Q: What is the target, and where is the site?

A: The target is CinA protein, possibly a single domain of it. The site is a mostly helical surface with adjoining loops.

Q: The target sequence is: MISKKKITISVAESCTGGLLGAAITSVPGSSEYFFGGVVTYSNDSKENILKVQKSSMMMNGAVSKETAESMASGVRELFGTDIAISITGIAGPGGGTDVKPVGLVWMGVSTKDGNFAKKFNFKGNRDKIRSSAVDSALRLLIETINDLG

The starting antibody Fv is: VH: DVQLQESGPSLVKPSQTLSLTCSVTGDSIEVLSLSWIRKFPGNRLEYMGYVKKNGKTGYNPSLKSRISITRDTSKNQYYLDLNSVTTEDTATYYCANYFLEYWGQGTLVTVSA VL: DIVLTQSPATLSVTPGNSVSLSCRASQSAFQYIHWYQQKSHESPRLLIKFTTMRESGIPSRFSGSGSGTDFTLSINSVETEDFGMYFCQQDFSKIRTFGGGTKLEIK

Computed backbone of the complex, before any changes:
Amino acid sequence: MISKKKITISVAESCTGGLLGAAITSVPGSSEYFFGGVVTYSNDSKENILKVQKSSMMMNGAVSKETAESMASGVRELFGTDIAISITGIAGPGGGTDVKPVGLVWMGVSTKDGNFAKKFNFKGNRDKIRSSAVDSALRLLIETINDLG
Amino acid sequence: DVQLQESGPSLVKPSQTLSLTCSVTGDSIEVLSLSWIRKFPGNRLEYMGYVKKNGKTGYNPSLKSRISITRDTSKNQYYLDLNSVTTEDTATYYCANYFLEYWGQGTLVTVSA
Amino acid sequence: DIVLTQSPATLSVTPGNSVSLSCRASQSAFQYIHWYQQKSHESPRLLIKFTTMRESGIPSRFSGSGSGTDFTLSINSVETEDFGMYFCQQDFSKIRTFGGGTKLEIK
Repeated sequence: MISKKKITISVAESCTGGLLGAAITSVPGSSEYFFGGVVTYSNDSKENILKVQKSSMMMNGAVSKETAESMASGVRELFGTDIAISITGIAGPGGGTDVKPVGLVWMGVSTKDGNFAKKFNFKGNRDKIRSSAVDSALRLLIETINDLG
Repeated sequence: DVQLQESGPSLVKPSQTLSLTCSVTGDSIEVLSLSWIRKFPGNRLEYMGYVKKNGKTGYNPSLKSRISITRDTSKNQYYLDLNSVTTEDTATYYCANYFLEYWGQGTLVTVSA
Repeated sequence: DIVLTQSPATLSVTPGNSVSLSCRASQSAFQYIHWYQQKSHESPRLLIKFTTMRESGIPSRFSGSGSGTDFTLSINSVETEDFGMYFCQQDFSKIRTFGGGTKLEIK
């Protein structure tokens, strides 16, 4: 059953600022599978902690498929977990452009089978965008766990 | 916004196949990962199974090989077939998205002679 | 299978008072416990997701918590529209399970 399935996870957050880790740890027992996470809010921290390439961020931006995948791969390696989820996006109220509007969020996934990312366009104010990102990350996580089993 | 609507016969005889359709309508419809759930008389809910966006299915072991969930993505329709029904299959049948966040209205199916 | 046991089966309450509904899991589902309300002739409505997160549009009088295998839905100052069935549900496994439900009725 599920209790014999020892899947471990780690997270890398930017725009959510630690809210994903807080949501995971809000229920006692999360330490059985959640190894930890990092909040890499600046581009320097993405590079220094998660080894995201500066040149890639300059070319693609911090909010991009490429950065999300690199963040997930980086945190997976950092914590040595089976799965990693990353979140990078524009929570607003500012920071958006015509090409990358407020509400744009990329989530990366890294597993032994490779890396991929999903794009989201959330509506609402900063708080709603951040909470929607947490919700979608938790769903992406369980979907990923179930696909590995 | 996306809406789900179940349709099909309200009365099925024992030993026949119960066949239901879930129709998806709304703005910017995409292929869904979709679940089927039923509620028995007496308010017990049972998860029946799913079909994912990639076409992969999973079924409740209690239904064994009696259940089949299929789809026609060109019509935005999802189908439930339950073979060899008995009166114990009388229930209200729901479709919902994979994560059970939004549900159809439900359709009562009675199995009786 | 993760078996969810809800208690009590029926809970009678005077509007304005507060209640707690219990859901016990046979093994850990971590934060993947969700709560639904179902009124007569309606579809289930998601109230609380991931044990503690209130769904958009759900009044703040609804809250959720968990400890180990014990999970609770709390309703502060019950209103007349709150009467109906409440179900917990786990989706930590691919094949989800539901609790047997708690009927909330007027005292």

How should I read the results?

A: Structures and outcomes alike are computed, not measured. Numbering runs sequentially along each chain. Each candidate is made from, and compared with, the best design so far, the incumbent.

Q: Light-chain Phe92 to Ala binds about as well as the incumbent. True or false?

A: False; predicted binding is far worse. In CDR-L3, the ring rests against target Ile2, whereas alanine only grazes target Met1, Ile2 and Ser3. Lost hydrophobic bulk probably matters.

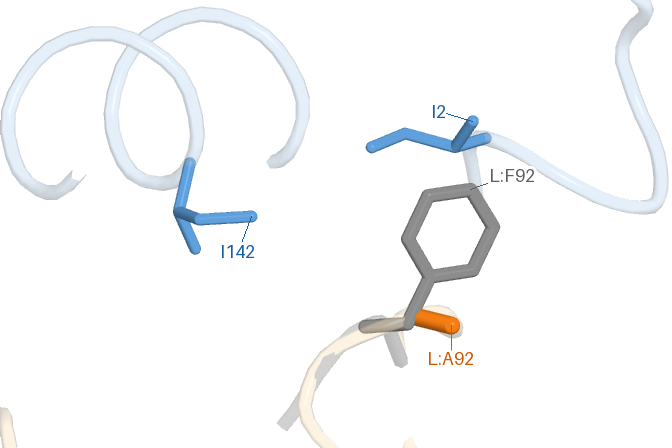
Light-chain Phe92 to Ala, with the old side chain gray, the new one orange, and target Ile2 and Ile142 blue. Dashes in these pictures mark polar contacts in a single prediction; the discussion ignores those that don't recur across predictions.

Q: Would heavy-chain Phe99 to Asn improve on the incumbent?

A: No, it is a predicted sideways move, so Phe99 stays. Both side chains lie against target Arg139 from CDR-H3. Light-chain Asp91 gains a salt bridge to that arginine while heavy-chain Lys52 loses one to target Asp147, changes that may cancel.

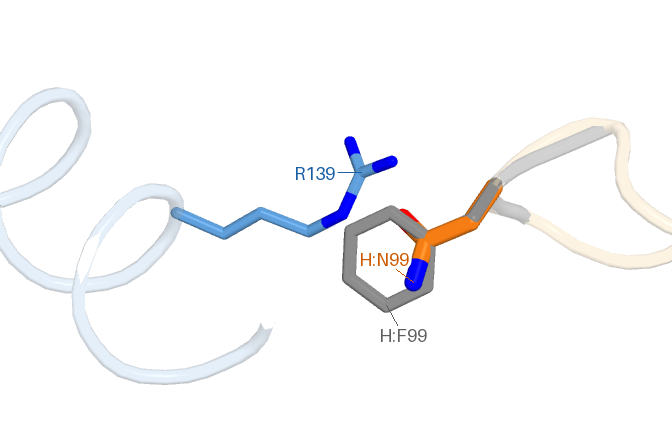
Heavy-chain Phe99 to Asn beside target Arg139, with the old binder overlaid on the new pose.

Q: Is light-chain Phe92 to Gln a favourable swap?

A: No, modelled binding is worse. Packing against target Ile2 gives way to glancing contact with target Ile142 and Asn146. A polar amide seems a poor substitute for the ring.

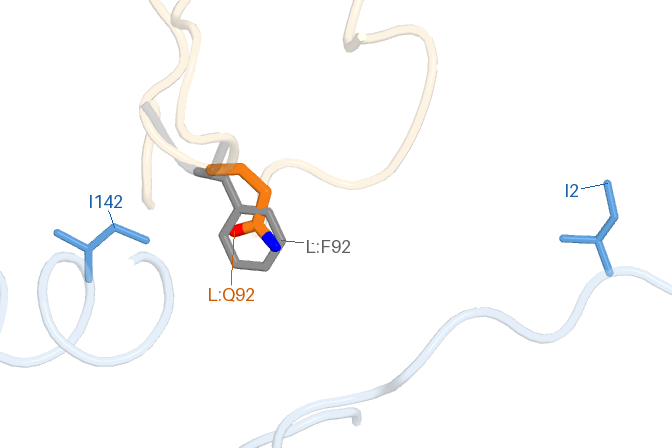
Light-chain Phe92 to Gln, with target Ile2 and Ile142.

Q: Can light-chain Phe30 to Glu be regarded as beneficial?

A: No, it is predicted to be highly detrimental. This CDR-L1 ring lies against target Gly29, Glu32 and Tyr33. The candidate cannot be placed reliably, so repulsion from target Glu32 is only a possible explanation.

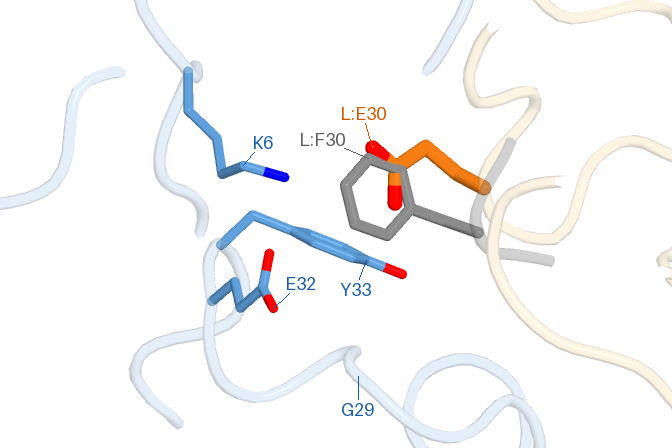
Light-chain Phe30 to Glu, with target Lys6, Gly29, Glu32 and Tyr33.

Q: Combining light-chain Phe50 to Tyr and Phe92 to Leu leaves binding about equal. True or false?

A: False; computed binding is far worse. In CDR-L2, Phe50 meets target Leu138 and Arg139, but tyrosine keeps only Leu138. Light-chain Leu92 still reaches target Ile2. These modest changes hardly explain the drop, and neither swap can be blamed alone.

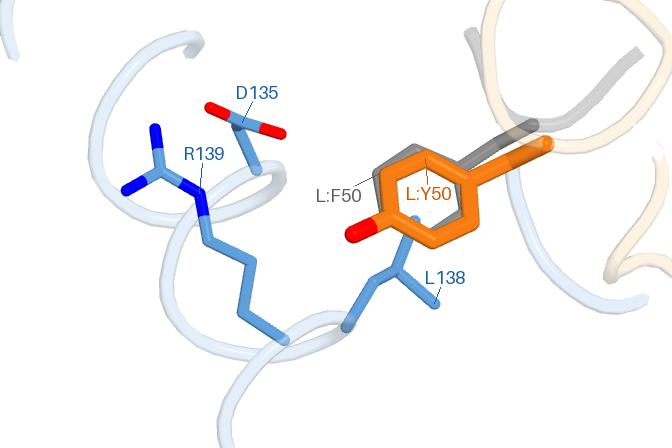
Light-chain Phe50 to Tyr, with target Asp135, Leu138 and Arg139.

Q: Would adopting light-chain Ser93 to Lys improve the design?

A: No, expected binding is about the same, and serine stays. Serine brushes target Met1 and Asn146, and lysine just skims the latter. Neighbouring light-chain Lys94 gains a salt bridge to target Asp147 without evident benefit.

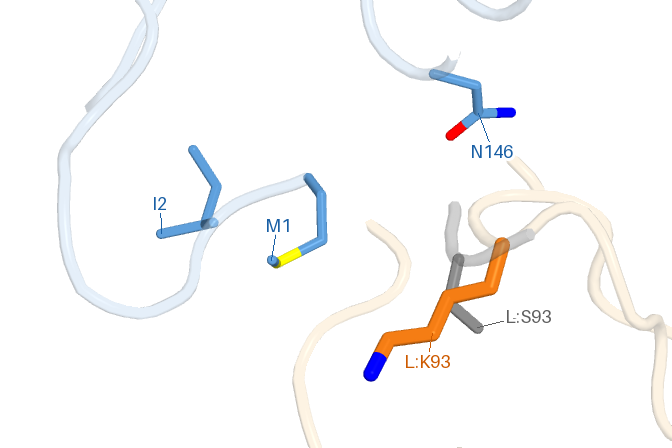
Light-chain Ser93 to Lys, with target Met1, Ile2 and Asn146.

Q: Could you say whether light-chain Lys49 to Gly is favourable?

A: It is predicted to be unfavourable. This framework lysine packs against target Asp135 and forms a salt bridge with it, while glycine makes no lasting contact. That pairing apparently outweighs the lysine's repulsion from target Arg139.

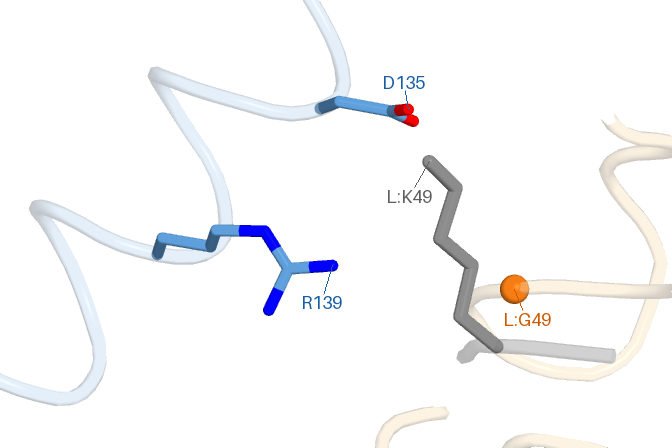
Light-chain Lys49 to Gly, with target Asp135 and Arg139.

Q: Does light-chain Phe92 to His benefit binding?

A: No, the prediction is far worse. Phenylalanine contacts target Ile2, but the histidine candidate has no dependable pose. A smaller, more polar ring seems insufficient.

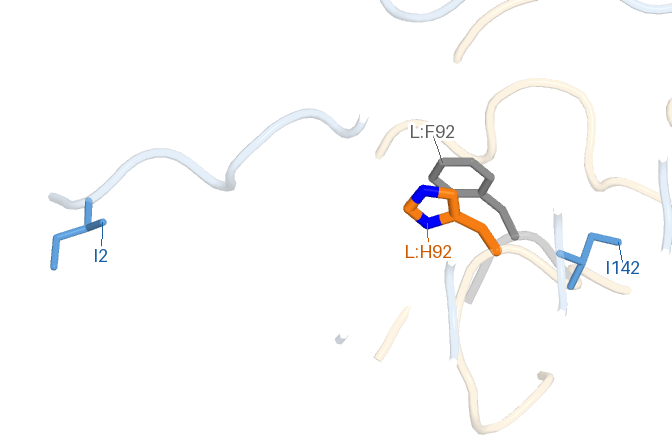
Light-chain Phe92 to His, with target Ile2 and Ile142.

Q: Light-chain Phe50 to Val roughly matches the incumbent. True or false?

A: False; modelled binding is weaker. Valine loses the ring's hold on target Leu138 and Arg139, and new heavy-chain contacts elsewhere do not compensate. Though hydrophobic, it is probably too short.

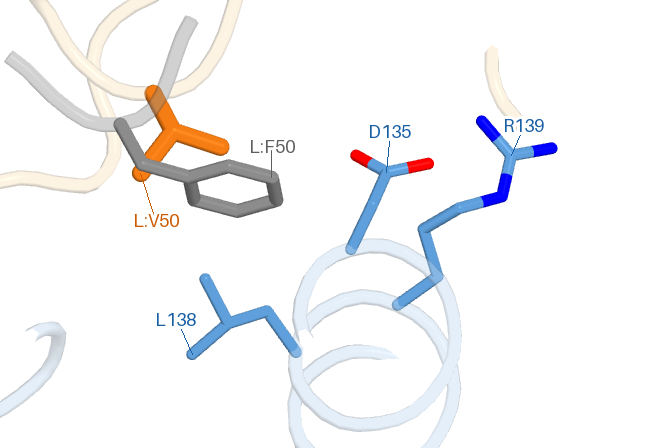
Light-chain Phe50 to Val, with target Asp135, Leu138 and Arg139.

Q: Would light-chain Phe50 to Thr be an improvement?

A: No, it is a large predicted setback, with no trustworthy pose. Threonine is short like valine and also polar, so it presumably cannot replace the packing against target Leu138 and Arg139.

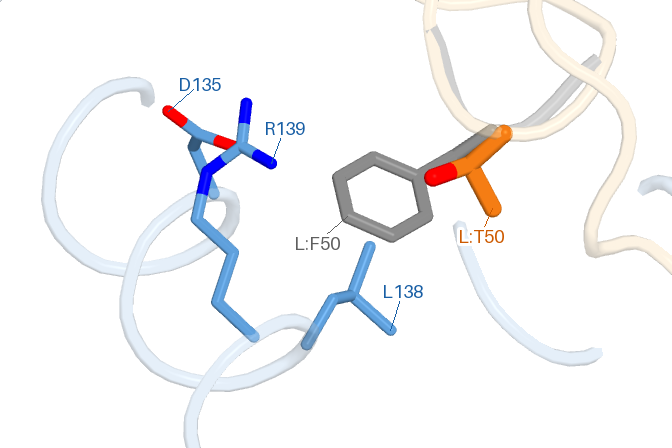
Light-chain Phe50 to Thr, overlaid on the earlier pose, with target Asp135, Leu138 and Arg139.

Q: Is light-chain Lys49 to Thr a favourable change?

A: No, computed binding is much worse. The salt bridge to target Asp135 disappears, the binder shifts, and light-chain Thr51 leaves target Val27. As with glycine, this suggests a need for a long, positive side chain.

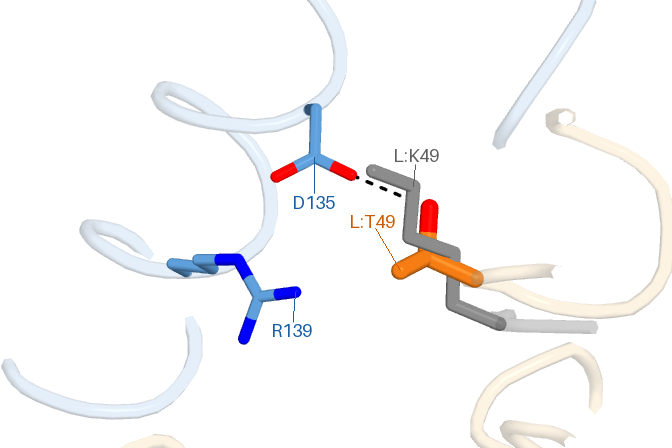
Light-chain Lys49 to Thr, with target Asp135 and Arg139.

Q: Can light-chain Asp91 to Thr be considered beneficial?

A: Yes, predicted binding improves, and this becomes the incumbent. Aspartate only grazes target Ile142 and Asn146, whereas threonine packs against Ile142. An uncharged side chain with a methyl group plausibly suits that hydrophobic neighbour. Heavy-chain Lys52 also gains a salt bridge to target Glu143.

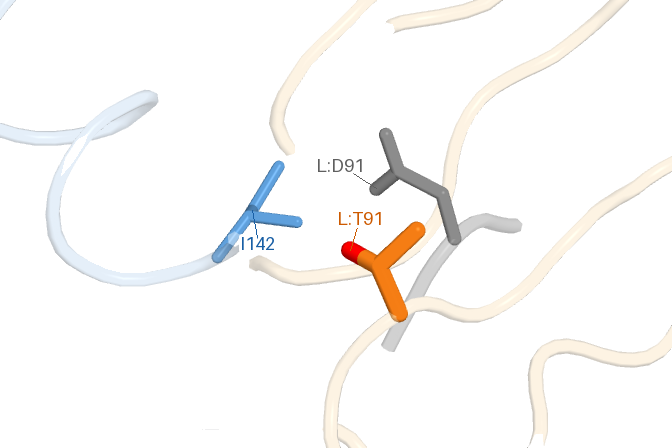
Light-chain Asp91 to Thr, with target Ile142.

Q: Light-chain Ala29 to Leu plus Phe30 to Met binds about like the incumbent. True or false?

A: False; modelled binding is better, and both swaps carry forward. Light-chain position 29 makes no persistent contact either way. The ring covers target Gly29, Ser30, Glu32 and Tyr33, while flexible methionine keeps Tyr33 and reaches target Ile145. The pose shifts, bringing light-chain Gln31 against target Leu138 but breaking heavy-chain contacts with target Glu143. Neither swap earns the credit alone.

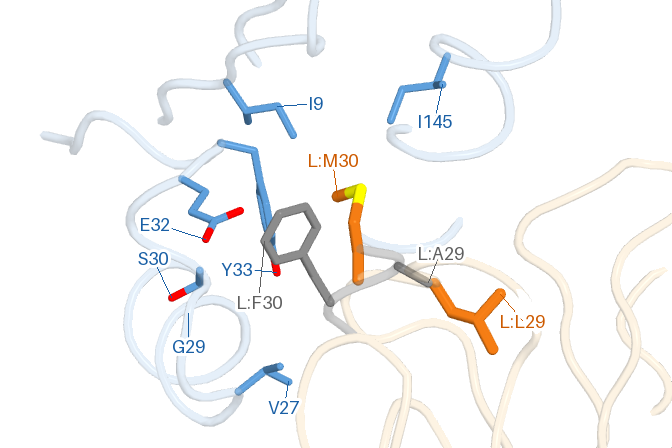
Light-chain Ala29 to Leu and Phe30 to Met, with target residues including Gly29, Glu32, Tyr33 and Ile145.

Q: Would light-chain Phe50 to Arg improve on this incumbent?

A: No, it is a severe predicted setback. Phenylalanine now rests against target Asp135, Leu138 and Arg139. Arginine instead pairs with target Glu77 in a shifted pose, and light-chain Gln31 and Tyr32 lose their packing against target Leu138. The salt bridge apparently cannot repay those losses.

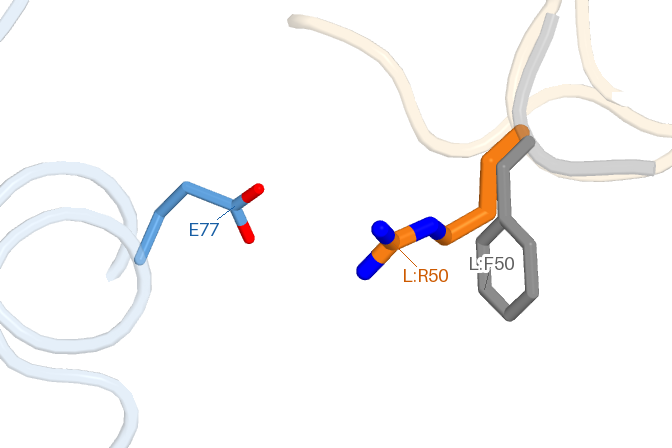
Light-chain Phe50 to Arg beside target Glu77, with the old binder overlaid on the new pose.

Q: Are light-chain Phe92 to Arg and Lys94 to Gln favourable together?

A: No, expected binding is worse. Arginine keeps the backbone hydrogen bond to target Asn146 and bonds to it further, but gives up the ring's current packing against target Ile142. Glutamine still touches target Asn146 but loses lysine's salt bridge to target Asp147. Either loss could contribute.

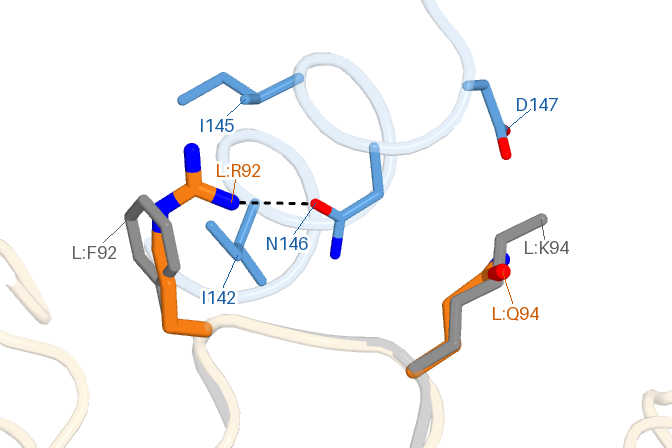
Light-chain Phe92 to Arg and Lys94 to Gln, with target Ile142, Ile145, Asn146 and Asp147.

Q: Can heavy-chain Phe99 to Trp be called beneficial?

A: Yes, computed binding is better, making this the incumbent. Both rings contact target Arg139, Ile142 and Glu143, though the larger indole may cover them more fully. Since asparagine matches phenylalanine in the starting design, size alone is an incomplete explanation. Among other rearrangements, heavy-chain Lys52 regains its bridge to target Glu143, and light-chain Tyr32 hydrogen-bonds to the backbone of target Ile142.

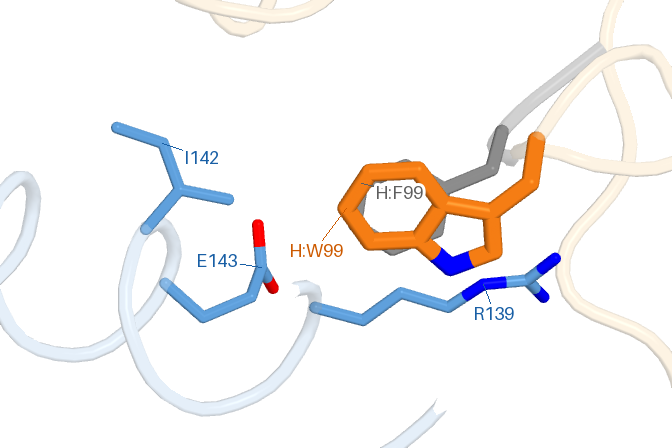
Heavy-chain Phe99 to Trp, with target Arg139, Ile142 and Glu143.

Q: Heavy-chain Lys52 to Gly leaves binding about equal. True or false?

A: True, as predicted, and the incumbent stays. Glycine removes the CDR-H2 salt bridge to target Glu143 and offers no stable replacement, suggesting that this bridge adds little.

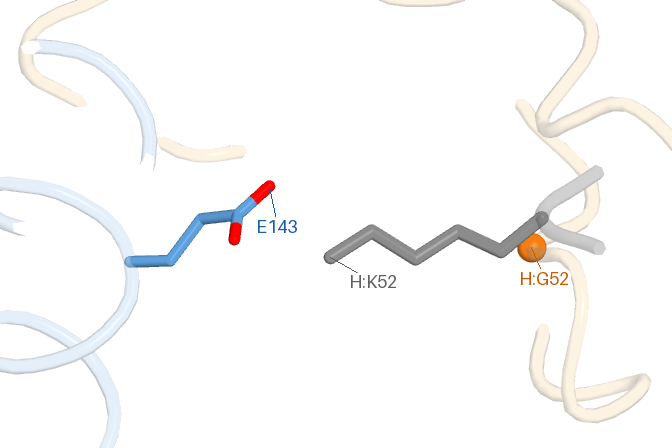
Heavy-chain Lys52 to Gly, with target Glu143.

Q: Which design is best overall?

A: It carries light-chain Ala29 to Leu, Phe30 to Met and Asp91 to Thr, plus heavy-chain Phe99 to Trp. It is predicted to bind far better than the start, with a confidently modelled interface.

Its sequence is: VH: DVQLQESGPSLVKPSQTLSLTCSVTGDSIEVLSLSWIRKFPGNRLEYMGYVKKNGKTGYNPSLKSRISITRDTSKNQYYLDLNSVTTEDTATYYCANYWLEYWGQGTLVTVSA VL: DIVLTQSPATLSVTPGNSVSLSCRASQSLMQYIHWYQQKSHESPRLLIKFTTMRESGIPSRFSGSGSGTDFTLSINSVETEDFGMYFCQQTFSKIRTFGGGTKLEIK

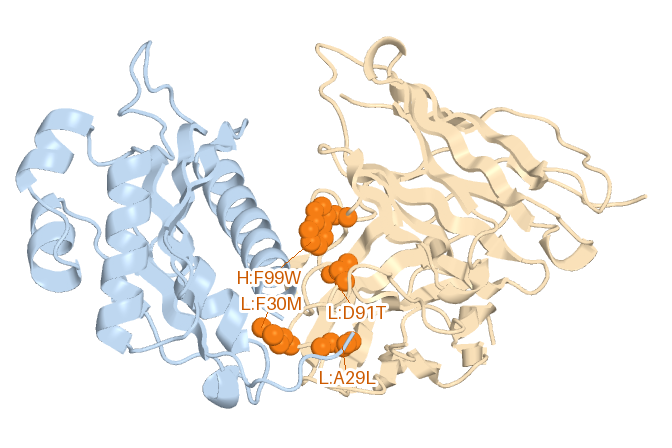
The final complex, with the target pale blue, the binder pale orange and the changed side chains as orange spheres.

Q: What does this target want from a binder?

A: The predictions favour hydrophobic packing along the target helix bearing Leu138 and Ile142. That means phenylalanine at light-chain positions 50 and 92, uncharged threonine at light-chain 91, and tryptophan at heavy-chain 99, with light-chain Tyr32 hydrogen-bonding to the helix backbone. Light-chain Met30, favoured together with Leu29, spans target Tyr33 and Ile145.

Salt bridges appear unequal: light-chain Lys49 to target Asp135 looks worth keeping, while heavy-chain Lys52 looks dispensable. The predictions argue against shortening light-chain Lys49, placing glutamate at light-chain 30, or trading the rings at light-chain 50 and 92 for small, polar or charged side chains.